Biochemist: The target is an NAD(P)H-binding protein from Bacteroidota, possibly just one domain of it: MKIVITGSLGNISKPLAEELIRKKHAVTIISSKAERHVAIEALGARVAIGTIQDAEFLTETFKGADIVYLMEA

The starting binder is a nanobody with this sequence: QVQLQESGGGLVQAGGSLRLSCAASGNISSFLTMGWYRQAPGKERELVASIIIAGITDYADSVKGRFTISRDNAKNTVYLQMNSLKPEDTAVYYCAAARGYISLRGRPAPDSYDYWGQGTQVTVSS

Predicted starting complex, target first:
């Protein structure tokens, strides 16, 4: 499945992403911080750099996604 | 505590229009997801429309082309413009809001909302 999540790579988001990738799902992680690109790719996920306030960015990022999970603090 | 207050309901003849408003109060300044649900007597509550903070919307098939959801992010207020109203639109309309957004193929997950309003009655006469 194609799954989009917001991701601080914290205690919940990172273990979730790792499990989904282990199960062969296509995971995209949204980050507003470009410096996280390397860490996200190291998990085996695609990175989407942008903000959840940007409708055009989200529309493109959500395209073809089966599940979306966005959470902000 | 967050409180949601709906307004704008009432009685209208078929073919008419109404605009619902839902203002959030309390200590929360924004929500990632807001939406409108409705429940007719003897039926289950159903999604009417949802909107996330970026402005992306989703509509029930039964209201597409007739209803428009919008939000004013600065005021934490969501609106539902209802045009070409039909008797089957008669229901109590509830505002809902969530801090996050969870969707399955572009639709909000059923139990993803943190807050609900008290409801406002919309009655469409034939």
């Amino acid at each position: 499945m194609k799954i989009v999540i917001t991701g601080s790579l914290g205690n919940i988001s990172k273990p979730l992403a790792e499990e989904l990738i282990r199960k062969k799902h296509a995971v995209t992680i949204i980050s507003s911080k470009a410096e996280r690109h390397v860490a996200i790719e190291a998990l085996g996920a695609r990175v989407a750099i942008g903000t959840i306030q940007d409708a055009e960015f989200l529309t493109e990022t959500f395209k073809g996604a089966d599940i979306v999970y966005l959470m902000e603090a | 505590q967050v409180q949601l207050q709906e307004s704008g309901g009432g009685l209208v003849q078929a073919g008419g229009s109404l605009r619902l408003s839902c203002a959030a109060s309390g200590n929360i300044s924004s929500f990632l997801t807001m939406g409108w649900y409705r429940q007719a007597p003897g039926k289950e509550r159903e999604l009417v429309a949802s909107i996330i903070i970026a402005g992306i919307t989703d509509y029930a098939d039964s209201v597409k082309g007739r209803f428009t959801i919008s939000r004013d992010n600065a005021k934490n207020t969501v609106y539902l413009q209802m045009n070409s109203l039909k008797p089957e639109d008669t229901a109590v309309y509830y505002c809902a809001a969530a801090r996050g957004y969870i969707s399955l193929r572009g639709r909000p997950a059923p139990d993803s909302y943190d807050y609900w309003g008290q409801g406002t009655q919309v009655t469409v006469s034939s």

How does it sit on the target?

Structural biologist: CDR3 runs along a target strand. Numbering each chain sequentially, binder Y101, S103 and R105 make backbone hydrogen bonds with target L70, V68 and D66, respectively. CDR2 rests against the target's Q53 loop and the helix bearing A55 and L58, while L32 in CDR1 meets target I52 and L70. All structures and outcomes here are computed, with the interface assessed in predicted models rather than measured.

Biochemist: Take I52T in CDR2. The binder's isoleucine only grazes target L58 and F62. What happens?

Structural biologist: It is predicted to weaken binding sharply, and no reliable pose emerges. Such faint contacts don't explain the loss. Threonine is smaller and more polar, so it may support the loop less well beside this hydrophobic patch.

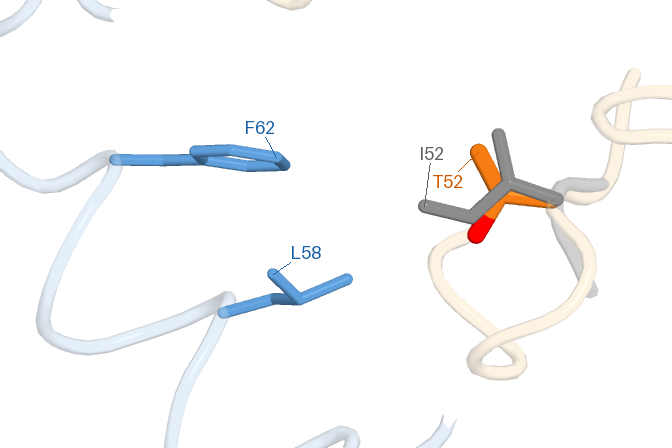
Binder I52T, overlaid on the earlier pose near target L58 and F62, with the old side chain gray, the new one orange and target residues blue. Each close-up shows one of several predicted models, with close polar atoms joined by dashes; some don't hold up in repeat predictions, and the text doesn't count them.

Biochemist: What about A54P? That CDR2 alanine packs against target Q53 and A55.

Structural biologist: The variant badly underperforms in silico and cannot be placed with confidence. Proline restricts the backbone and removes an amide hydrogen, which could distort the turn that meets the target.

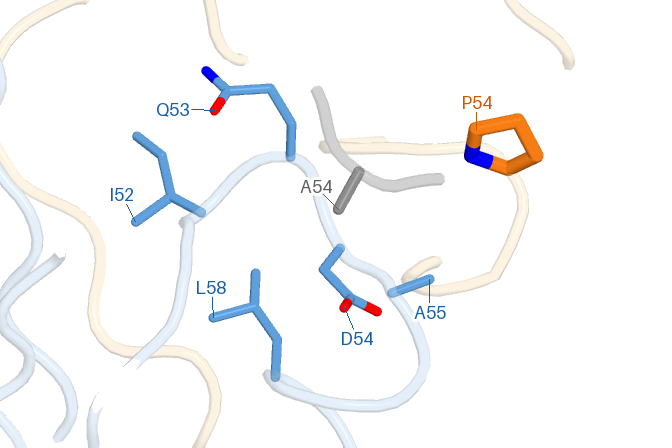
Binder A54P, overlaid on the earlier pose beside target Q53, D54 and A55.

Biochemist: And A54G/G100R/I102L? Besides that alanine, it changes CDR3's G100, which brushes target L70 and M71, and I102, which lies against target Y69.

Structural biologist: The modelled interaction gets weaker, with no dependable pose. Losing the alanine's methyl, introducing a bulky arginine or reshaping the contact with Y69 could each contribute, and this variant cannot separate them.

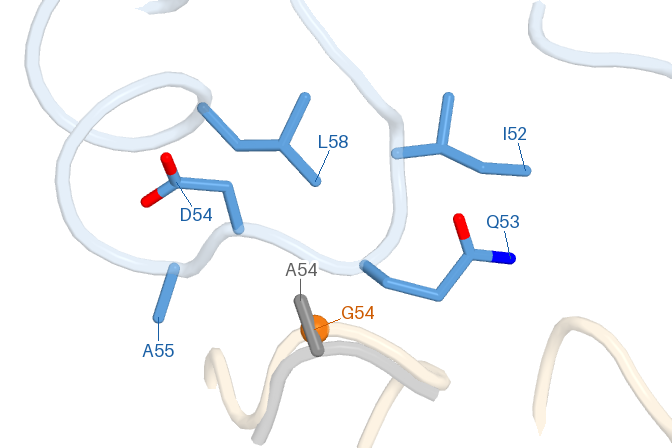
The binder's A54G substitution, overlaid on the earlier pose near target Q53, A55 and L58.

Biochemist: In CDR3, L104 packs against target I67. How does L104M fare?

Structural biologist: Predicted binding is essentially unchanged. Methionine gives up the I67 packing and just skims target D66, suggesting that another sizeable nonpolar residue can serve without reproducing leucine's fit.

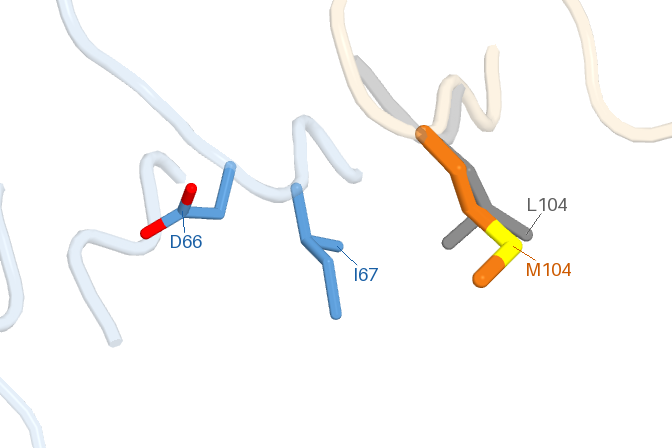
Binder L104M with target D66 and I67.

Biochemist: Consider A54M/I102N/S103H. The original residues touch target Q53 and A55, pack on Y69, and hydrogen-bond to the V68 backbone, respectively.

Structural biologist: Here the modelled interaction gets much weaker, and the pose is uncertain. Methionine might crowd the CDR2 contact, asparagine offers Y69 a more polar partner, and histidine adds bulk along the strand. None can be singled out.

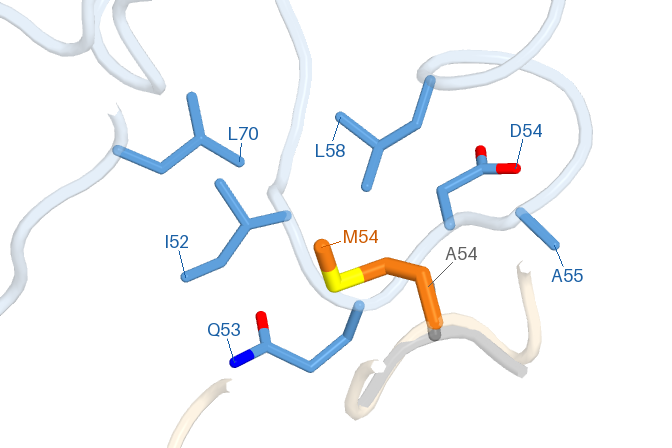
The binder's A54M substitution, overlaid on the earlier pose near target I52, Q53 and A55.

Biochemist: How about I56H/Y101F/S103M? Binder I56 sits against target A55 and L58. Y101 covers target F62, V68 and L70, and both it and S103 bond to the strand's backbone.

Structural biologist: That combination underperforms by a wide margin in silico, leaving no trustworthy contacts to read. Histidine may be too polar for the helix face, or methionine may compete for space with the ring at 101. The lost tyrosine hydroxyl isn't tested separately.

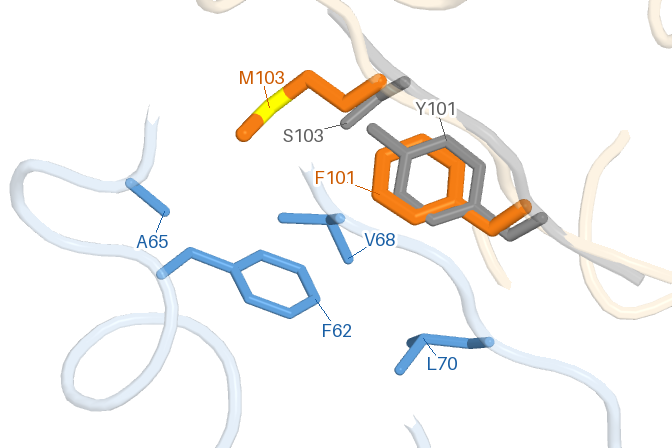
Binder Y101F/S103M with target F62, A65, V68 and L70.

Biochemist: Back to the binder leucine against target I67: what does L104D do?

Structural biologist: A large loss of binding is predicted, without a convincing pose. Aspartate removes hydrophobic surface and brings a negative charge near target D66. Since methionine is tolerated, the trouble is probably the short, charged side chain.

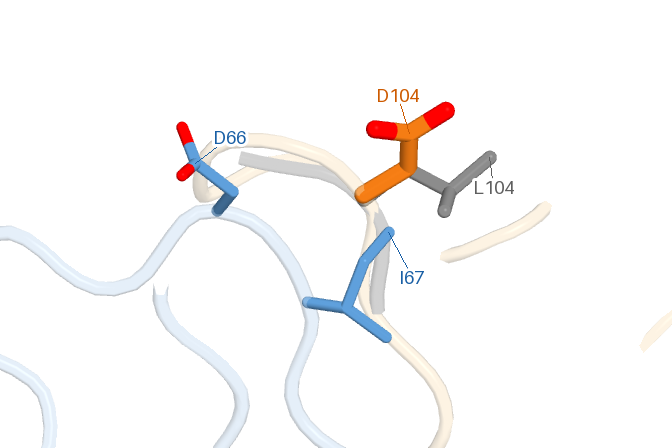
Binder L104D beside target D66 and I67.

Biochemist: Then I56F/Y101H/L104G, which changes the binder's contacts with target A55 and L58, the F62/V68/L70 patch, and I67?

Structural biologist: It falls far below the starting design in silico, and its placement is unreliable. Phenylalanine could crowd the helix, histidine is a more polar cover for the patch, and glycine removes a side chain entirely. Their shares of the loss are unknown.

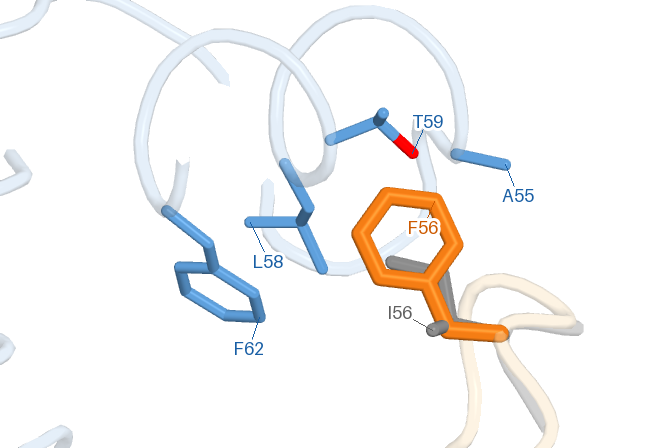
The binder's I56F substitution, overlaid on the earlier pose by target A55, L58, T59 and F62.

Biochemist: Over in CDR1, L32 nestles against target I52 and L70. What is the prediction for L32K?

Structural biologist: Much weaker binding, and no settled pose. Lysine would put a charge against nonpolar side chains, where shedding water is costly. Target E72 is nearby but apparently offers no adequate compensation.

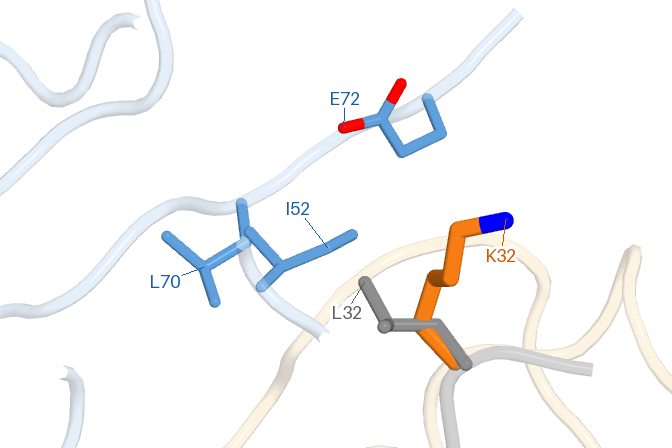
Binder L32K, overlaid on the earlier pose with target I52, L70 and E72.

Biochemist: What does I56L do to the binder's packing against target A55 and L58?

Structural biologist: The modelled interaction stays about level. Leucine keeps those contacts and reaches target F62, while binder L32 picks up target M71. Either aliphatic shape seems to suit the helix, and the extra contacts bring no clear gain. The starting design remains the current lead.

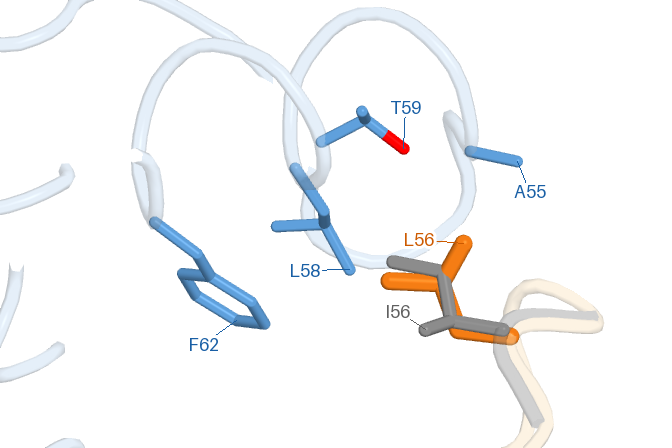
Binder I56L against target A55, L58, T59 and F62.

Biochemist: And L104F, replacing the leucine on target I67 with an aromatic ring?

Structural biologist: This outperforms the starting design in silico and becomes the current lead. Phenylalanine makes only glancing contact with target D66 and I67, so the contacts don't account for the gain. Taken with methionine and aspartate, it suggests a preference for nonpolar bulk here.

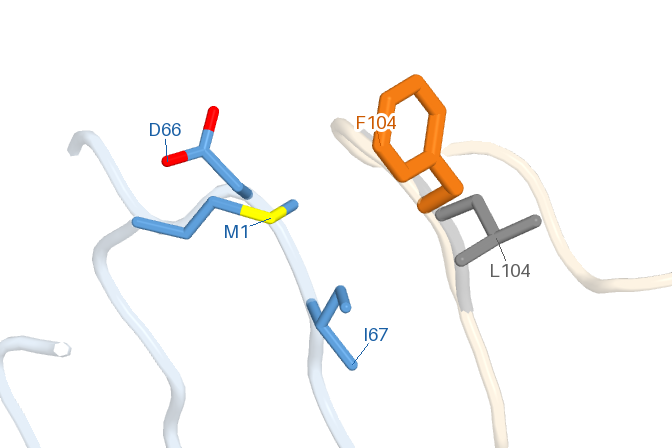
Binder L104F with target M1, D66 and I67.

Biochemist: On that background, what about G100A? The glycine lightly touches target L70 and M71.

Structural biologist: It is predicted to strengthen binding, so the current lead now carries G100A/L104F. Alanine packs against target M71. Its methyl probably fills a little space, and it may also restrain the loop just before the strand pairing begins.

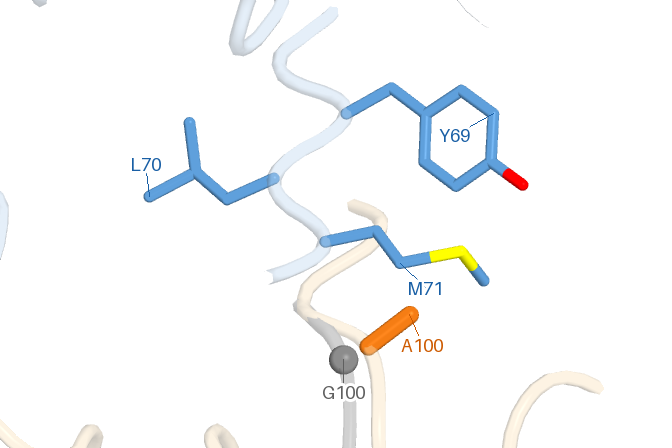
Binder G100A beside target Y69, L70 and M71.

Biochemist: Binder S103 contributes a backbone hydrogen bond to target V68. How does S103L compare?

Structural biologist: It underperforms the current lead in silico and is dropped. Leucine keeps the bond and packs against target F62 and V68, and binder F104 settles onto target I67. However, binder Y101 loses its packing with V68. I infer that leucine and tyrosine compete for the same surface.

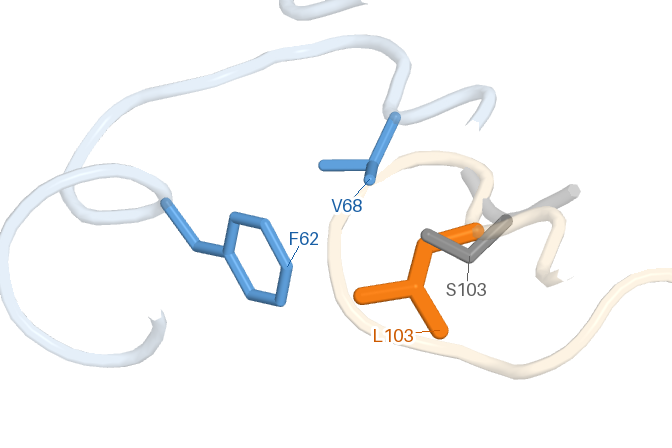
Binder S103L with target F62 and V68.

Biochemist: What about R105H? The binder's arginine packs against target D66, bonds to its backbone and forms a salt bridge with it.

Structural biologist: There is no appreciable change in predicted binding, so arginine stays. Histidine preserves the packing and backbone bond, and a hydrogen bond replaces the salt bridge. A polar partner for D66 may be enough, without a full positive charge.

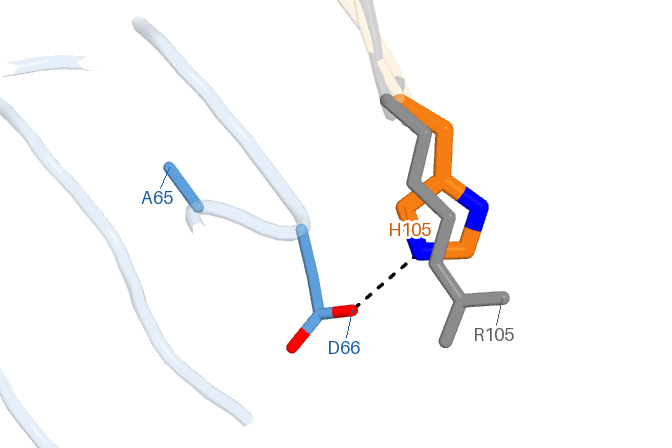
Binder R105H near target A65 and D66.

Biochemist: Take I53V/Y101G/S103L. Binder I53 lies against target Q53, Y101 spans target F62, V68 and L70, and S103 bonds to the V68 backbone.

Structural biologist: The modelled interaction gets stronger, and all three substitutions enter the current lead. G101 and L103 retain the backbone bonds, with leucine covering target F62 and V68. Binder V53 packs against target I52, which binder L32 releases. Binder I52 gains target L70, and F104 gains target I67.

Biochemist: Why would S103L behave differently in this company?

Structural biologist: Removing the tyrosine plausibly makes room for leucine, which fits the competition suggested earlier. But neither Y101G nor I53V is tested alone, so the gain belongs to the combination.

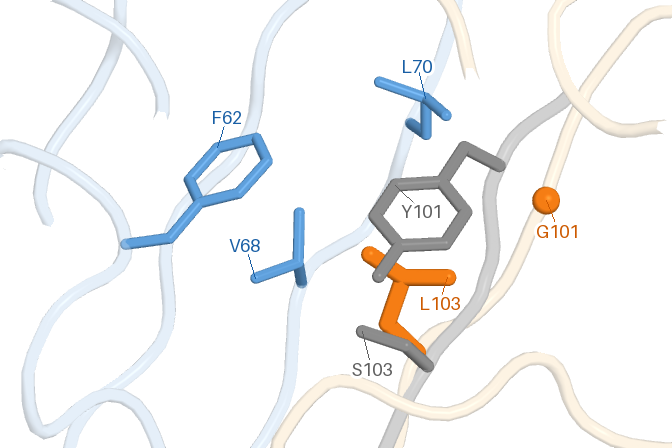
Binder Y101G/S103L against target F62, V68 and L70.

Biochemist: And T33S in CDR1, where the threonine just brushes target L70?

Structural biologist: It performs much like the current lead in silico and is not carried forward. Serine makes no consistent target contact, suggesting that threonine's methyl contributes little.

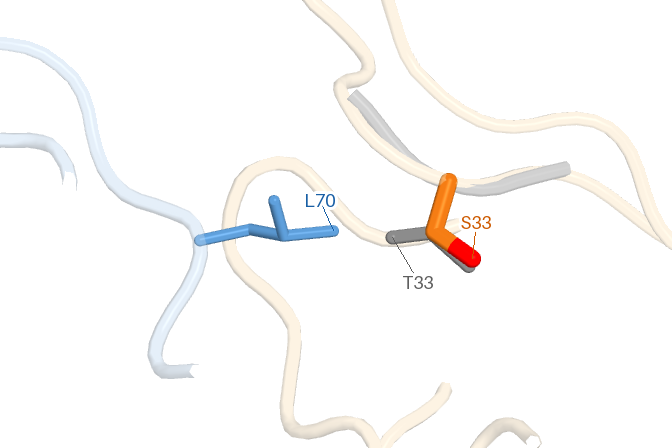
Binder T33S near target L70.

Biochemist: Which design comes out best overall?

Structural biologist: The one carrying I53V/G100A/Y101G/S103L/L104F. It far outperforms the starting design in silico, and its interface is confidently predicted. Its sequence is: QVQLQESGGGLVQAGGSLRLSCAASGNISSFLTMGWYRQAPGKERELVASIIVAGITDYADSVKGRFTISRDNAKNTVYLQMNSLKPEDTAVYYCAAARAGILFRGRPAPDSYDYWGQGTQVTVSS

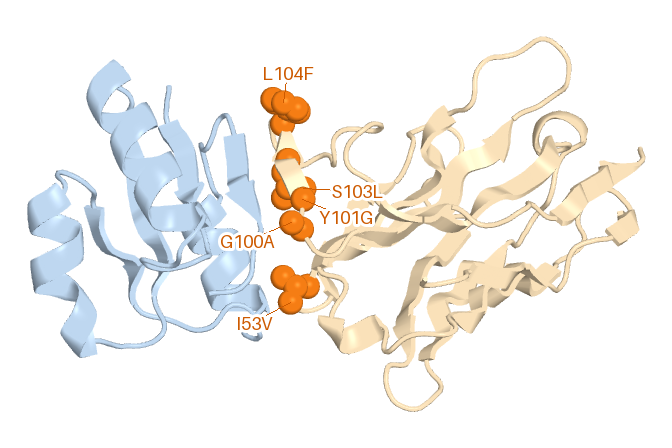
The final complex, with the target pale blue, the binder pale orange and side chains that differ from the start as orange spheres.

Biochemist: So what does this target want from a binder?

Structural biologist: The predictions favor a CDR3 that pairs with the target backbone, through binder 101, 103 and 105 against target L70, V68 and D66. Around that pairing they favor nonpolar side chains: I102 on target Y69, L103 on F62 and V68, and F104 on I67. Leucine at 103 is favored in the combination with glycine at 101 and valine at 53. Alanine is preferred to glycine at 100, although its M71 packing is not evident in the final model. At 105, arginine or histidine can engage target D66.

In the other loops, the models favor hydrophobic cover: binder L32 on target L70 and M71, binder I52 on target L70, binder V53 on target I52, and isoleucine or leucine at 56 against target L58. Alanine at binder 54 suits target Q53 and A55.

They disfavor lysine at binder 32, threonine at 52, proline at 54 and aspartate at 104, as well as leucine at 103 while tyrosine still occupies 101.